Substitutions in a minibinder directed at a bacterial dephospho-CoA kinase

The target is a bacterial dephospho-CoA kinase, the enzyme that catalyses the last step of coenzyme A synthesis. The site is largely helical and mixes basic side chains with nonpolar ones. The binder has 92 residues.

Target sequence: MVRVGILGSVGSGKSYVANIFRELGFNIFSADNEVANIYKNNKIVNKKISKFFKLKLYKSKIDKEELRASLKKNPNKFRFLNKILHPTVRKKLALFLTKFKKNKLVVLDVPLLVENKMFNFVDIFILVKTGSSSFLSRIKKRKNLDKQFLNMLKKQQTSEKIKESYADFIIYNSSKNKVKLQVKKIIDKILLN

Starting binder: SRYAAQLQAVASGEADEDEADAFFELIAVDVVINPAVLKELVSLVEALTPEQRENFVELFSGYQESQEPDSKEAPEIYETLEESYEAFKKLL

Computed backbone of the complex, before any changes:
């Protein structure tokens, strides 16, 4: 079984690439879907989140908007949120891998894997990038470049360089590049067709 | 080896508790998928210093004891934790 990790920034088209793998018949583990399920259904974990963030629970459910507001006010709390969520997400990942152990290839969409040095859960990393013009477009649309915005750009560029260092393959998501063809070529290389 | 660097980091105390737990869960899953992985892990643990070997086995035992037996959801993972512990313990 080959475990393929998908990397990409918000807006890179990572979900589009994941959907292509799903359409081709591959099983996908989504950490975002598991986190959403925790917020909706996991009473024990949600009580821990509620106590730490001082959030109101309704029927043991987390209100995502209240949680986001709390994190905007105090972003360093993200580390503690991740520490609360990670053991449950990781156990769901272990169950997924055991269930699909006979599959030739499975797909892991788990941004938390990189943050917690869980790289060893992944055999092959695929980085999904927008075309270079998309990054320049975002810069050009900003008419007021302040120090905080420039720092965010530098931080984003550093994060992209780190992701590139882990990537075995890069998919370029642009109107000129056939993304499905790039996915099929990567699958063929992985499976040695 | 896929495991050697992280196993060394756990055994030396460089890995924090979350990193160590993630590694122990990884090797339990990988032994379920491919039982031959356990022999590789035993060889890596055997190559540690006596102090690091004791620390690794102690940390692994603590992780294994913290796991609830769930025979319906992931009995294979719990069974490989027990098997791995017994194999590592023999190296002390």
């Amino acid at each position: 079984m080959v475990r393929v990790g998908i990397l990409g920034s918000v807006g890179s088209g990572k979900s589009y690439v994941a959907n292509i793998f799903r359409e081709l018949g591959f099983n996908i583990f989504s950490a975002d879907n598991e986190v959403a399920n925790i917020y909706k259904n996991n009473k024990i974990v949600n009580k821990k989140i509620s106590k730490f963030f001082k959030l109101k629970l309704y029927k043991s459910k987390i209100d995502k908007e209240e949680l986001r507001a709390s994190l905007k006010k105090n972003p360093n709390k993200f580390r503690f949120l991740n520490k609360i969520l990670h053991p449950t997400v990781r156990k769901k990942l272990a169950l997924f891998l055991t269930k699909f152990k006979k599959n030739k290839l499975v797909v892991l969409d788990v941004p938390l894997l990189v943050e917690n040095k869980m790289f060893n859960f992944v055999d092959i990393f695929i980085l999904v990038k927008t075309g270079s013009s998309s990054f320049l477009s975002r810069i050009k649309k900003r008419k007021n470049l302040d120090k905080q915005f420039l720092n965010m750009l530098k931080k984003q560029q550093t994060s992209e360089k780190i992701k590139e260092s882990y990537a075995d393959f890069i998919i370029y998501n642009s109107s000129k590049n056939k993304v499905k063809l790039q996915v099929k070529k990567i699958i063929d290389k992985i499976l040695l067709n | 080896s896929r495991y050697a660097a992280q196993l060394q980091a756990v055994a030396s105390g460089e890995a924090d508790e979350d990193e160590a737990d993630a590694f122990f869960e990884l090797i339990a899953v990988d032994v379920v998928i491919n039982p031959a992985v356990l022999k590789e892990l035993v060889s890596l643990v055997e190559a540690l210093t006596p102090e690091q070997r004791e620390n690794f086995v102690e940390l692994f035992s603590g992780y294994q004891e913290s796991q609830e037996p769930d025979s319906k959801e992931a009995p294979e993972i719990y069974e490989t934790l027990e098997e791995s512990y017994e194999a590592f313990k023999k190296l002390l």

Target residues Arg90, Lys91, Ala94, Leu95, Leu97, Thr98, Lys117, Asn120 and Phe121 lie in helices, bordered by Arg3 in a strand and Met1, Lys101 and Asp123 in loops. The binder initially meets this surface through its second helix, its N-terminal loop and the turn between helices 4 and 5. All structures and changes in binding described here come from computation, not measurement. Each round modifies the reference, meaning the best design so far. Substitutions always refer to the binder.

Round 1 combines A22E and V29A in helix 2 and is predicted to be very harmful. In the reference, binder Ala22 rests against target Arg90 and Met118, and binder Val29 against target Ala94 and Leu97. The variant cannot be placed reliably on the target. Crowding a charge into one nonpolar contact or shrinking the other could each be responsible.

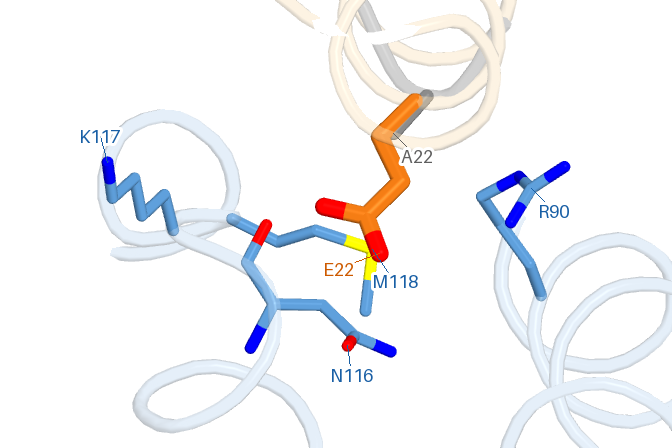
A22E near target Arg90, Asn116, Lys117 and Met118, with the variant overlaid on the earlier pose (old side chain gray, new one orange, target residues blue). Only one of the repeated predictions is pictured each time, with dashes for its possible hydrogen bonds; the discussion ignores those that don't recur across predictions.

In round 2, D18E and V32Y, both in helix 2, are predicted to be harmful. Binder Asp18 only grazes target Lys83 and Arg90, whereas the longer glutamate forms a salt bridge with Arg90, hydrogen-bonds to His86 and lies against Lys117. Tyr32 settles on target Thr98, which the valine hardly reached. Among other rearrangements, however, binder Ala22 leaves target Arg90, Glu25 leaves target Ala94, and Glu76 loses its salt bridge with target Lys101. These losses may outweigh the gains.

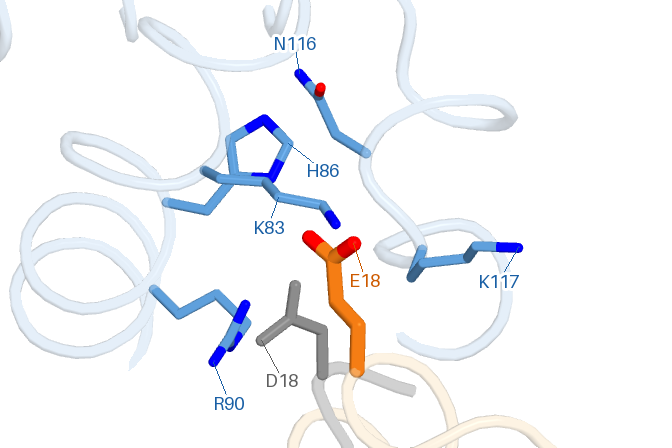
D18E beside target Lys83, His86, Arg90, Asn116 and Lys117.

Round 3 pairs D21Q with L26S, a combination predicted to be strongly harmful. Binder Asp21 sits at the fringe of target Arg90, and Leu26 covers target Asn120 and Phe121. Neither replacement keeps a stable contact. The binder shifts, and its Arg2 abandons target Asn120 and Asp123 for a position near the similarly charged Lys117. The effects of the two helix 2 substitutions cannot be separated here.

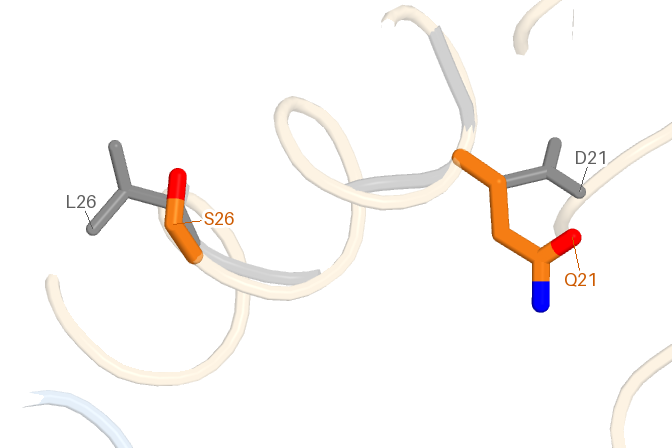
L26S and D21Q, with the old binder overlaid on the new pose and no target residue near enough to draw.

E76Y, in round 4, is predicted to be very harmful. Glu76, in binder helix 5, forms a salt bridge with target Lys101, whereas the tyrosine lies against target Ala94 and Leu95. Binder Arg2 also loses its hydrogen bond to the target Asn120 backbone, and Glu25 its contact with target Ala94. The new nonpolar contact apparently cannot replace the charge pair.

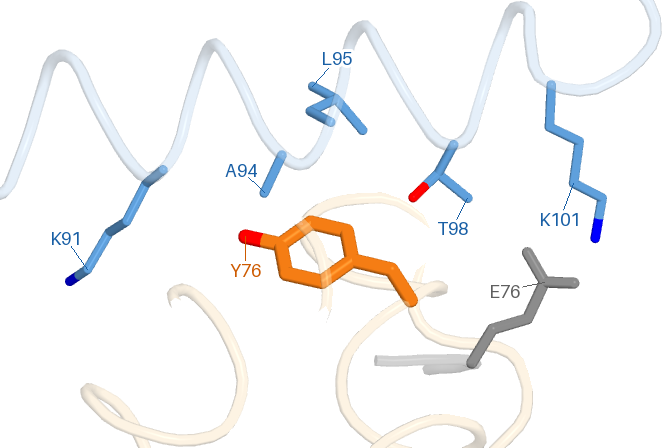
E76Y among target Lys91, Ala94, Leu95, Thr98 and Lys101.

Round 5 introduces E14K, which is predicted to be harmless, with no real gain. This binder loop position makes no lasting contact with the target in either charge state. The starting design remains the reference.

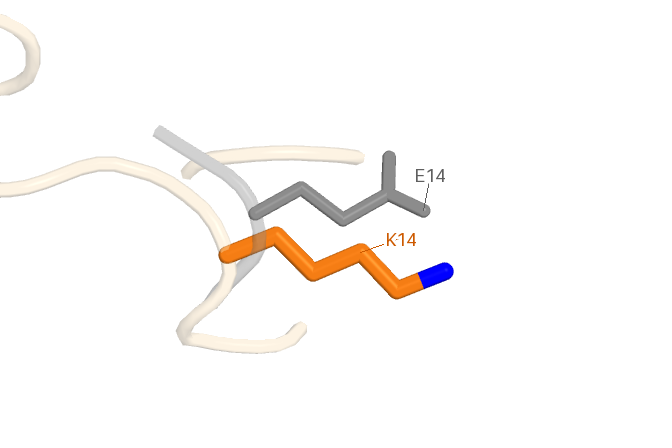
E14K, with no target residue within drawing range.

In round 6, S84I is predicted to be helpful. Neither serine nor isoleucine at this helix 5 position engages the target, but contacts appear elsewhere: binder Glu19 lies against target Lys117, and binder Val32 and Ile77 close on target Thr98. The larger nonpolar side chain may adjust the binder's own packing, although the contacts do not establish a cause. The S84I design becomes the reference.

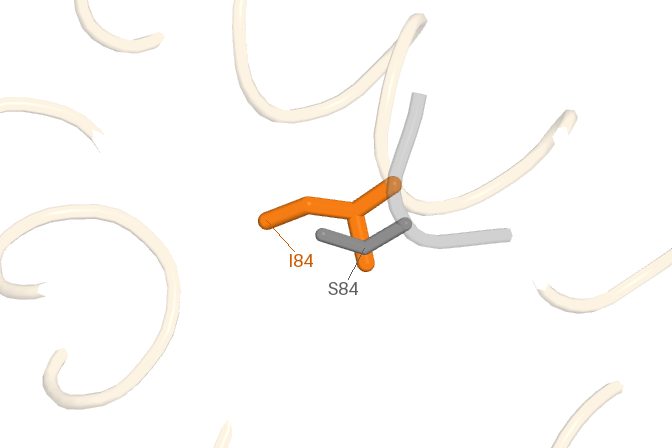
S84I, with no target residue close enough to show.

Round 7 brings A22Y and D30E into helix 2, and the predicted effect is harmful. Where binder Ala22 touched target Arg90, the tyrosine also reaches Leu112, Leu113, Asn116 and Met118. Glu30 retains the aspartate's salt bridge with target Arg3 and adds contact with Phe121. Although other contacts form nearby, binder Leu26 loses target Asn120, and Val32 and Ile77 lose target Thr98. The added bulk may lever the binder away from that part of the site.

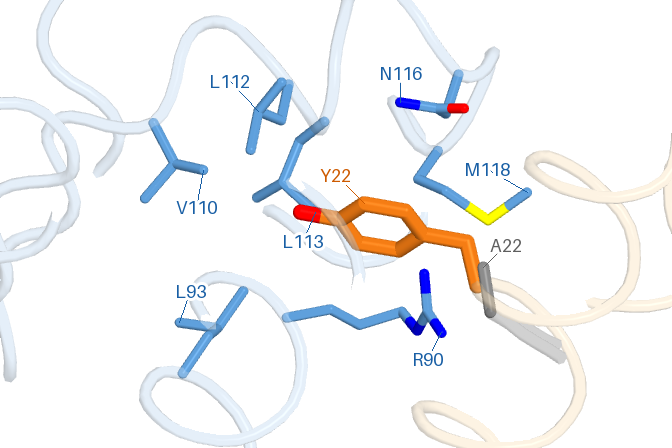
A22Y with target Arg90, Leu93, Val110, Leu112, Leu113, Asn116 and Met118.

L26E and Q67N together, in round 8, are predicted to be severely harmful. Glu26 gives up the leucine's contacts with target Asn120 and Phe121, Asn67 in helix 4 loses the glutamine's marginal contact with target Lys91, and the binder adopts another pose. A carboxylate is a poor partner for a phenyl ring, making L26E the likelier cause, though it is not tested alone.

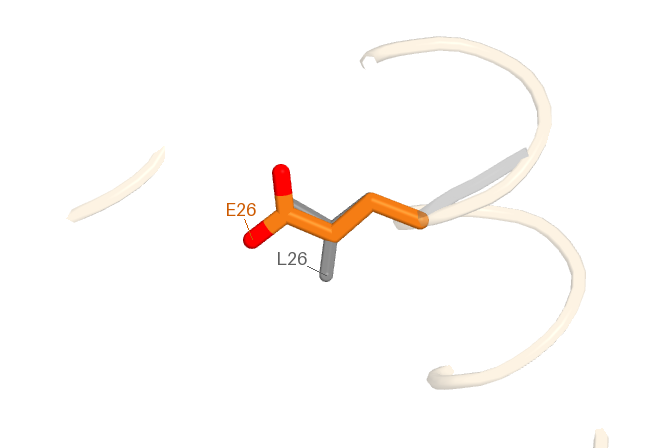
L26E, with the old binder superimposed on the new pose and no target residue in range.

Round 9 makes the single substitution R2Y, predicted to be very harmful. Arg2, in the binder's N-terminal loop, forms a salt bridge with target Asp123 and a hydrogen bond to the Asn120 backbone, despite lying near the positive target Arg3. Tyrosine keeps neither interaction and merely brushes target Arg90 in a different pose. The arginine thus appears to fix the binder's orientation.

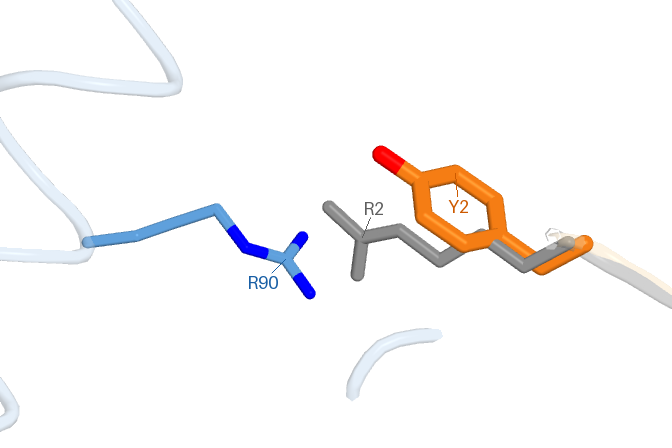
R2Y near target Arg90, with the old binder overlaid on the new pose.

For R2E with E25D, in round 10, the prediction is strongly harmful. No dependable pose emerges, so the new contacts are unknown. Glutamate in place of binder Arg2 would face a like charge at target Asp123, a plausible cause given round 9. Shortening binder Glu25, which lies along target Arg90, Lys91 and Ala94 and forms a salt bridge with Arg90, may also contribute.

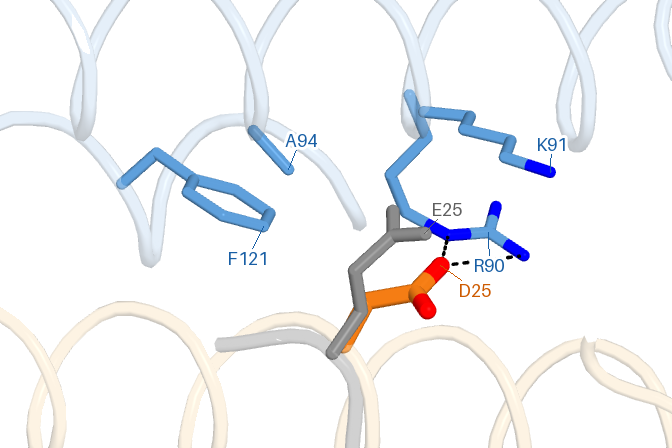
E25D with target Arg90, Lys91, Ala94 and Phe121.

Round 11 combines E25L and A74Y, which are predicted to be helpful. Leu25 gives up the salt bridge but still lies against target Arg90, Lys91 and Ala94. In the loop before helix 5, binder Ala74 scarcely reached target Leu95, whereas the tyrosine covers both Leu95 and Lys91. Binder Gln67 also gains a hydrogen bond to target Lys91. The long aliphatic stems of arginine and lysine can serve as nonpolar surface, which may explain the gain, but neither substitution can be credited alone. Both join S84I in the reference.

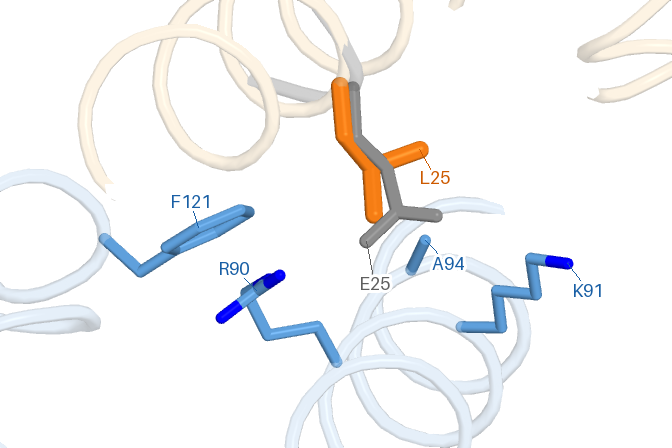
E25L against target Arg90, Lys91, Ala94 and Phe121.

In round 12, Q8K and E68K are predicted to be harmless but no improvement. These positions, in binder helices 1 and 4, stay clear of the target before and after. A salt bridge between binder Asp16 and target Lys117 disappears without evident cost.

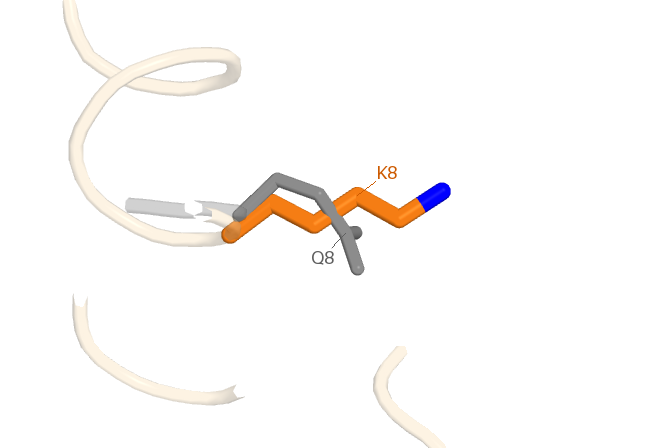
Q8K, with no target residue near enough to draw.

L25T, in round 13, is predicted to be neutral. The threonine keeps the leucine's contact with target Arg90 but exchanges Lys91 and Ala94 for Phe121. Binder Asp21 gains a salt bridge with target Arg90, while binder Asp16 and Gln67 lose their bonds to target Lys117 and Lys91. The changes seem to balance, and Leu25 is retained.

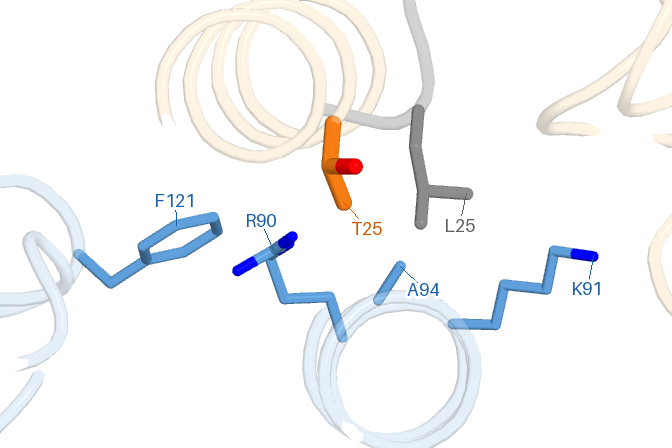
L25T beside target Arg90, Lys91, Ala94 and Phe121.

Round 14 applies E68K alone, and the predicted effect is negligible. Neither glutamate nor lysine holds a contact with the target, consistent with round 12.

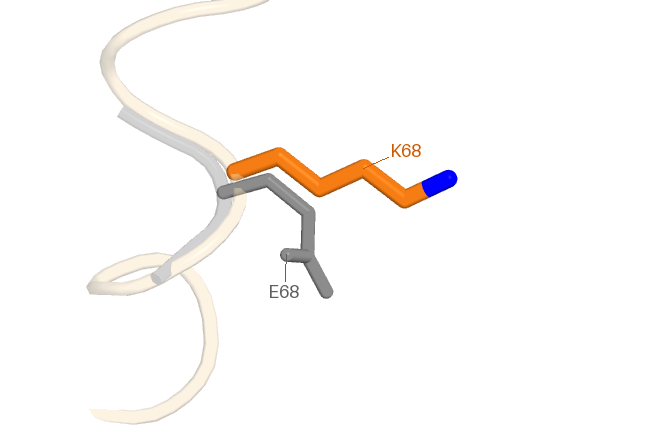
E68K, with no target residue in range.

In round 15, E14K on the current reference is again predicted to be harmless. The loop residue still has no steady partner on the target, and the substitution is not kept.

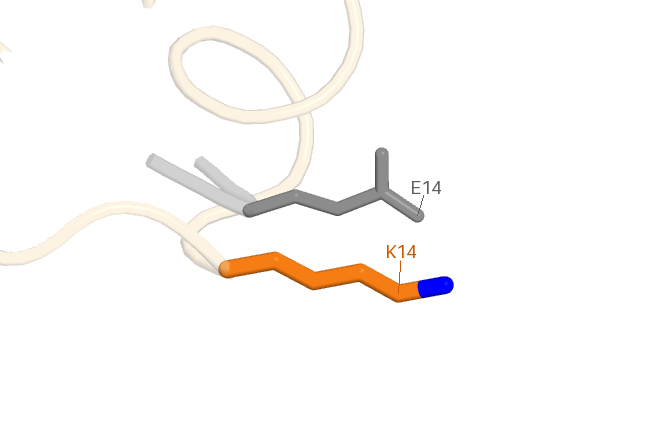
E14K, without any target residue close enough to show.

Y78W, in round 16, is predicted to make little difference. Although it follows the interface residue Ile77 in binder helix 5, neither aromatic side chain engages the target. The tyrosine stays.

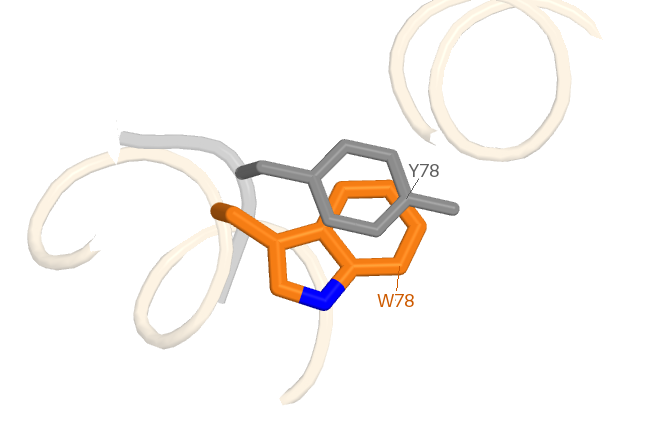
Y78W, with no target residue drawn nearby.

Round 17 joins Q8K to L25T, with a neutral predicted result. Position 8 remains out of contact, and Thr25 again touches target Arg90 and Phe121 in place of the leucine's Arg90, Lys91 and Ala94. Binder Asp21 pairs with target Arg90 as Asp16 releases target Lys117. The reference is unchanged.

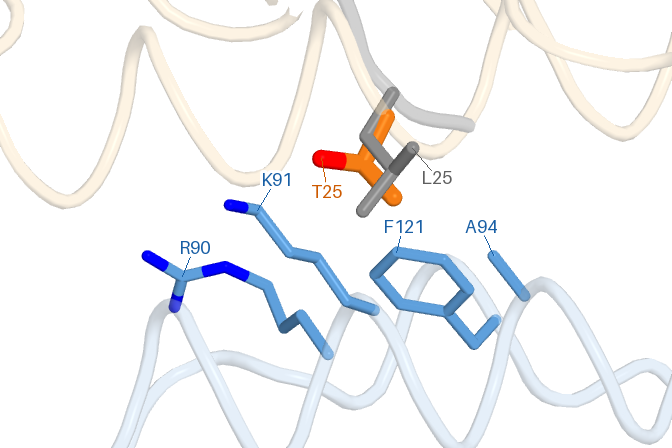
L25T with target Arg90, Lys91, Ala94 and Phe121.

In round 18, E19V and L26S are predicted to be harmless, though not helpful. Val19 only skims target Lys117, against which the glutamate rested, and binder Asp16 loses its salt bridge to that lysine. Ser26 preserves the leucine's contacts with target Asn120 and Phe121, while binder Gln6 gains a hydrogen bond to Asn120 and Leu25 reaches Phe121. These additions may compensate for the smaller side chain. The outcome of round 3 therefore probably depends on D21Q or on the earlier background, rather than on serine alone. Neither substitution is kept.

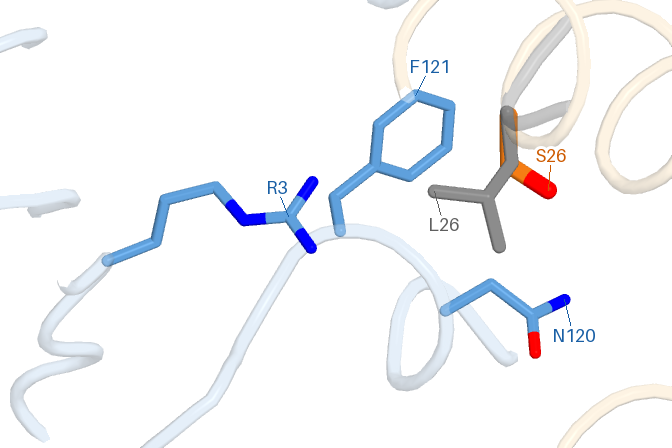
L26S near target Arg3, Asn120 and Phe121.

The best design overall is that of round 11, carrying E25L, A74Y and S84I. It is predicted to bind far better than the starting design, and its interface is modelled with confidence.

Final binder: SRYAAQLQAVASGEADEDEADAFFLLIAVDVVINPAVLKELVSLVEALTPEQRENFVELFSGYQESQEPDSKEYPEIYETLEEIYEAFKKLL

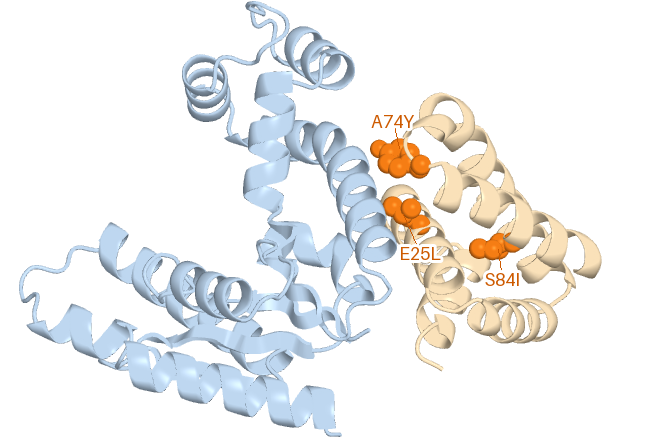
The final complex, with the target pale blue, the binder pale orange and the side chains that differ from the start as orange spheres.

The predictions favor a binder with a largely nonpolar contact surface bordered by charge pairs. The clearest requirements are arginine at binder position 2, facing target Asp123 and the Asn120 backbone, and glutamate at position 76, facing target Lys101. Tyrosine should be avoided at both. Binder Asp16, Asp18, Asp30 and Asp70 meet target Lys117, Arg90, Arg3 and Lys91, respectively, although the Asp16 pairing appears dispensable.

Between these charges, binder Ala22, Leu25, Leu26, Val29, Val32, Ile33 and Ile77 cover the target surface from Arg90 to Lys101, together with Asn120 and Phe121. Position 25 accepts leucine or threonine, and position 26 leucine or, in a suitable background, serine. Tyr74 over target Lys91 and Leu95 is favored in combination with Leu25, as is Ile84 away from the interface, while positions 8, 14, 68 and 78 tolerate the changes tried. On evidence from paired substitutions only, the predictions disfavor enlarging Ala22 or Val32, shrinking Val29 and placing a negative charge at position 26. Added contacts do not appear to help when they displace those that hold the binder in position.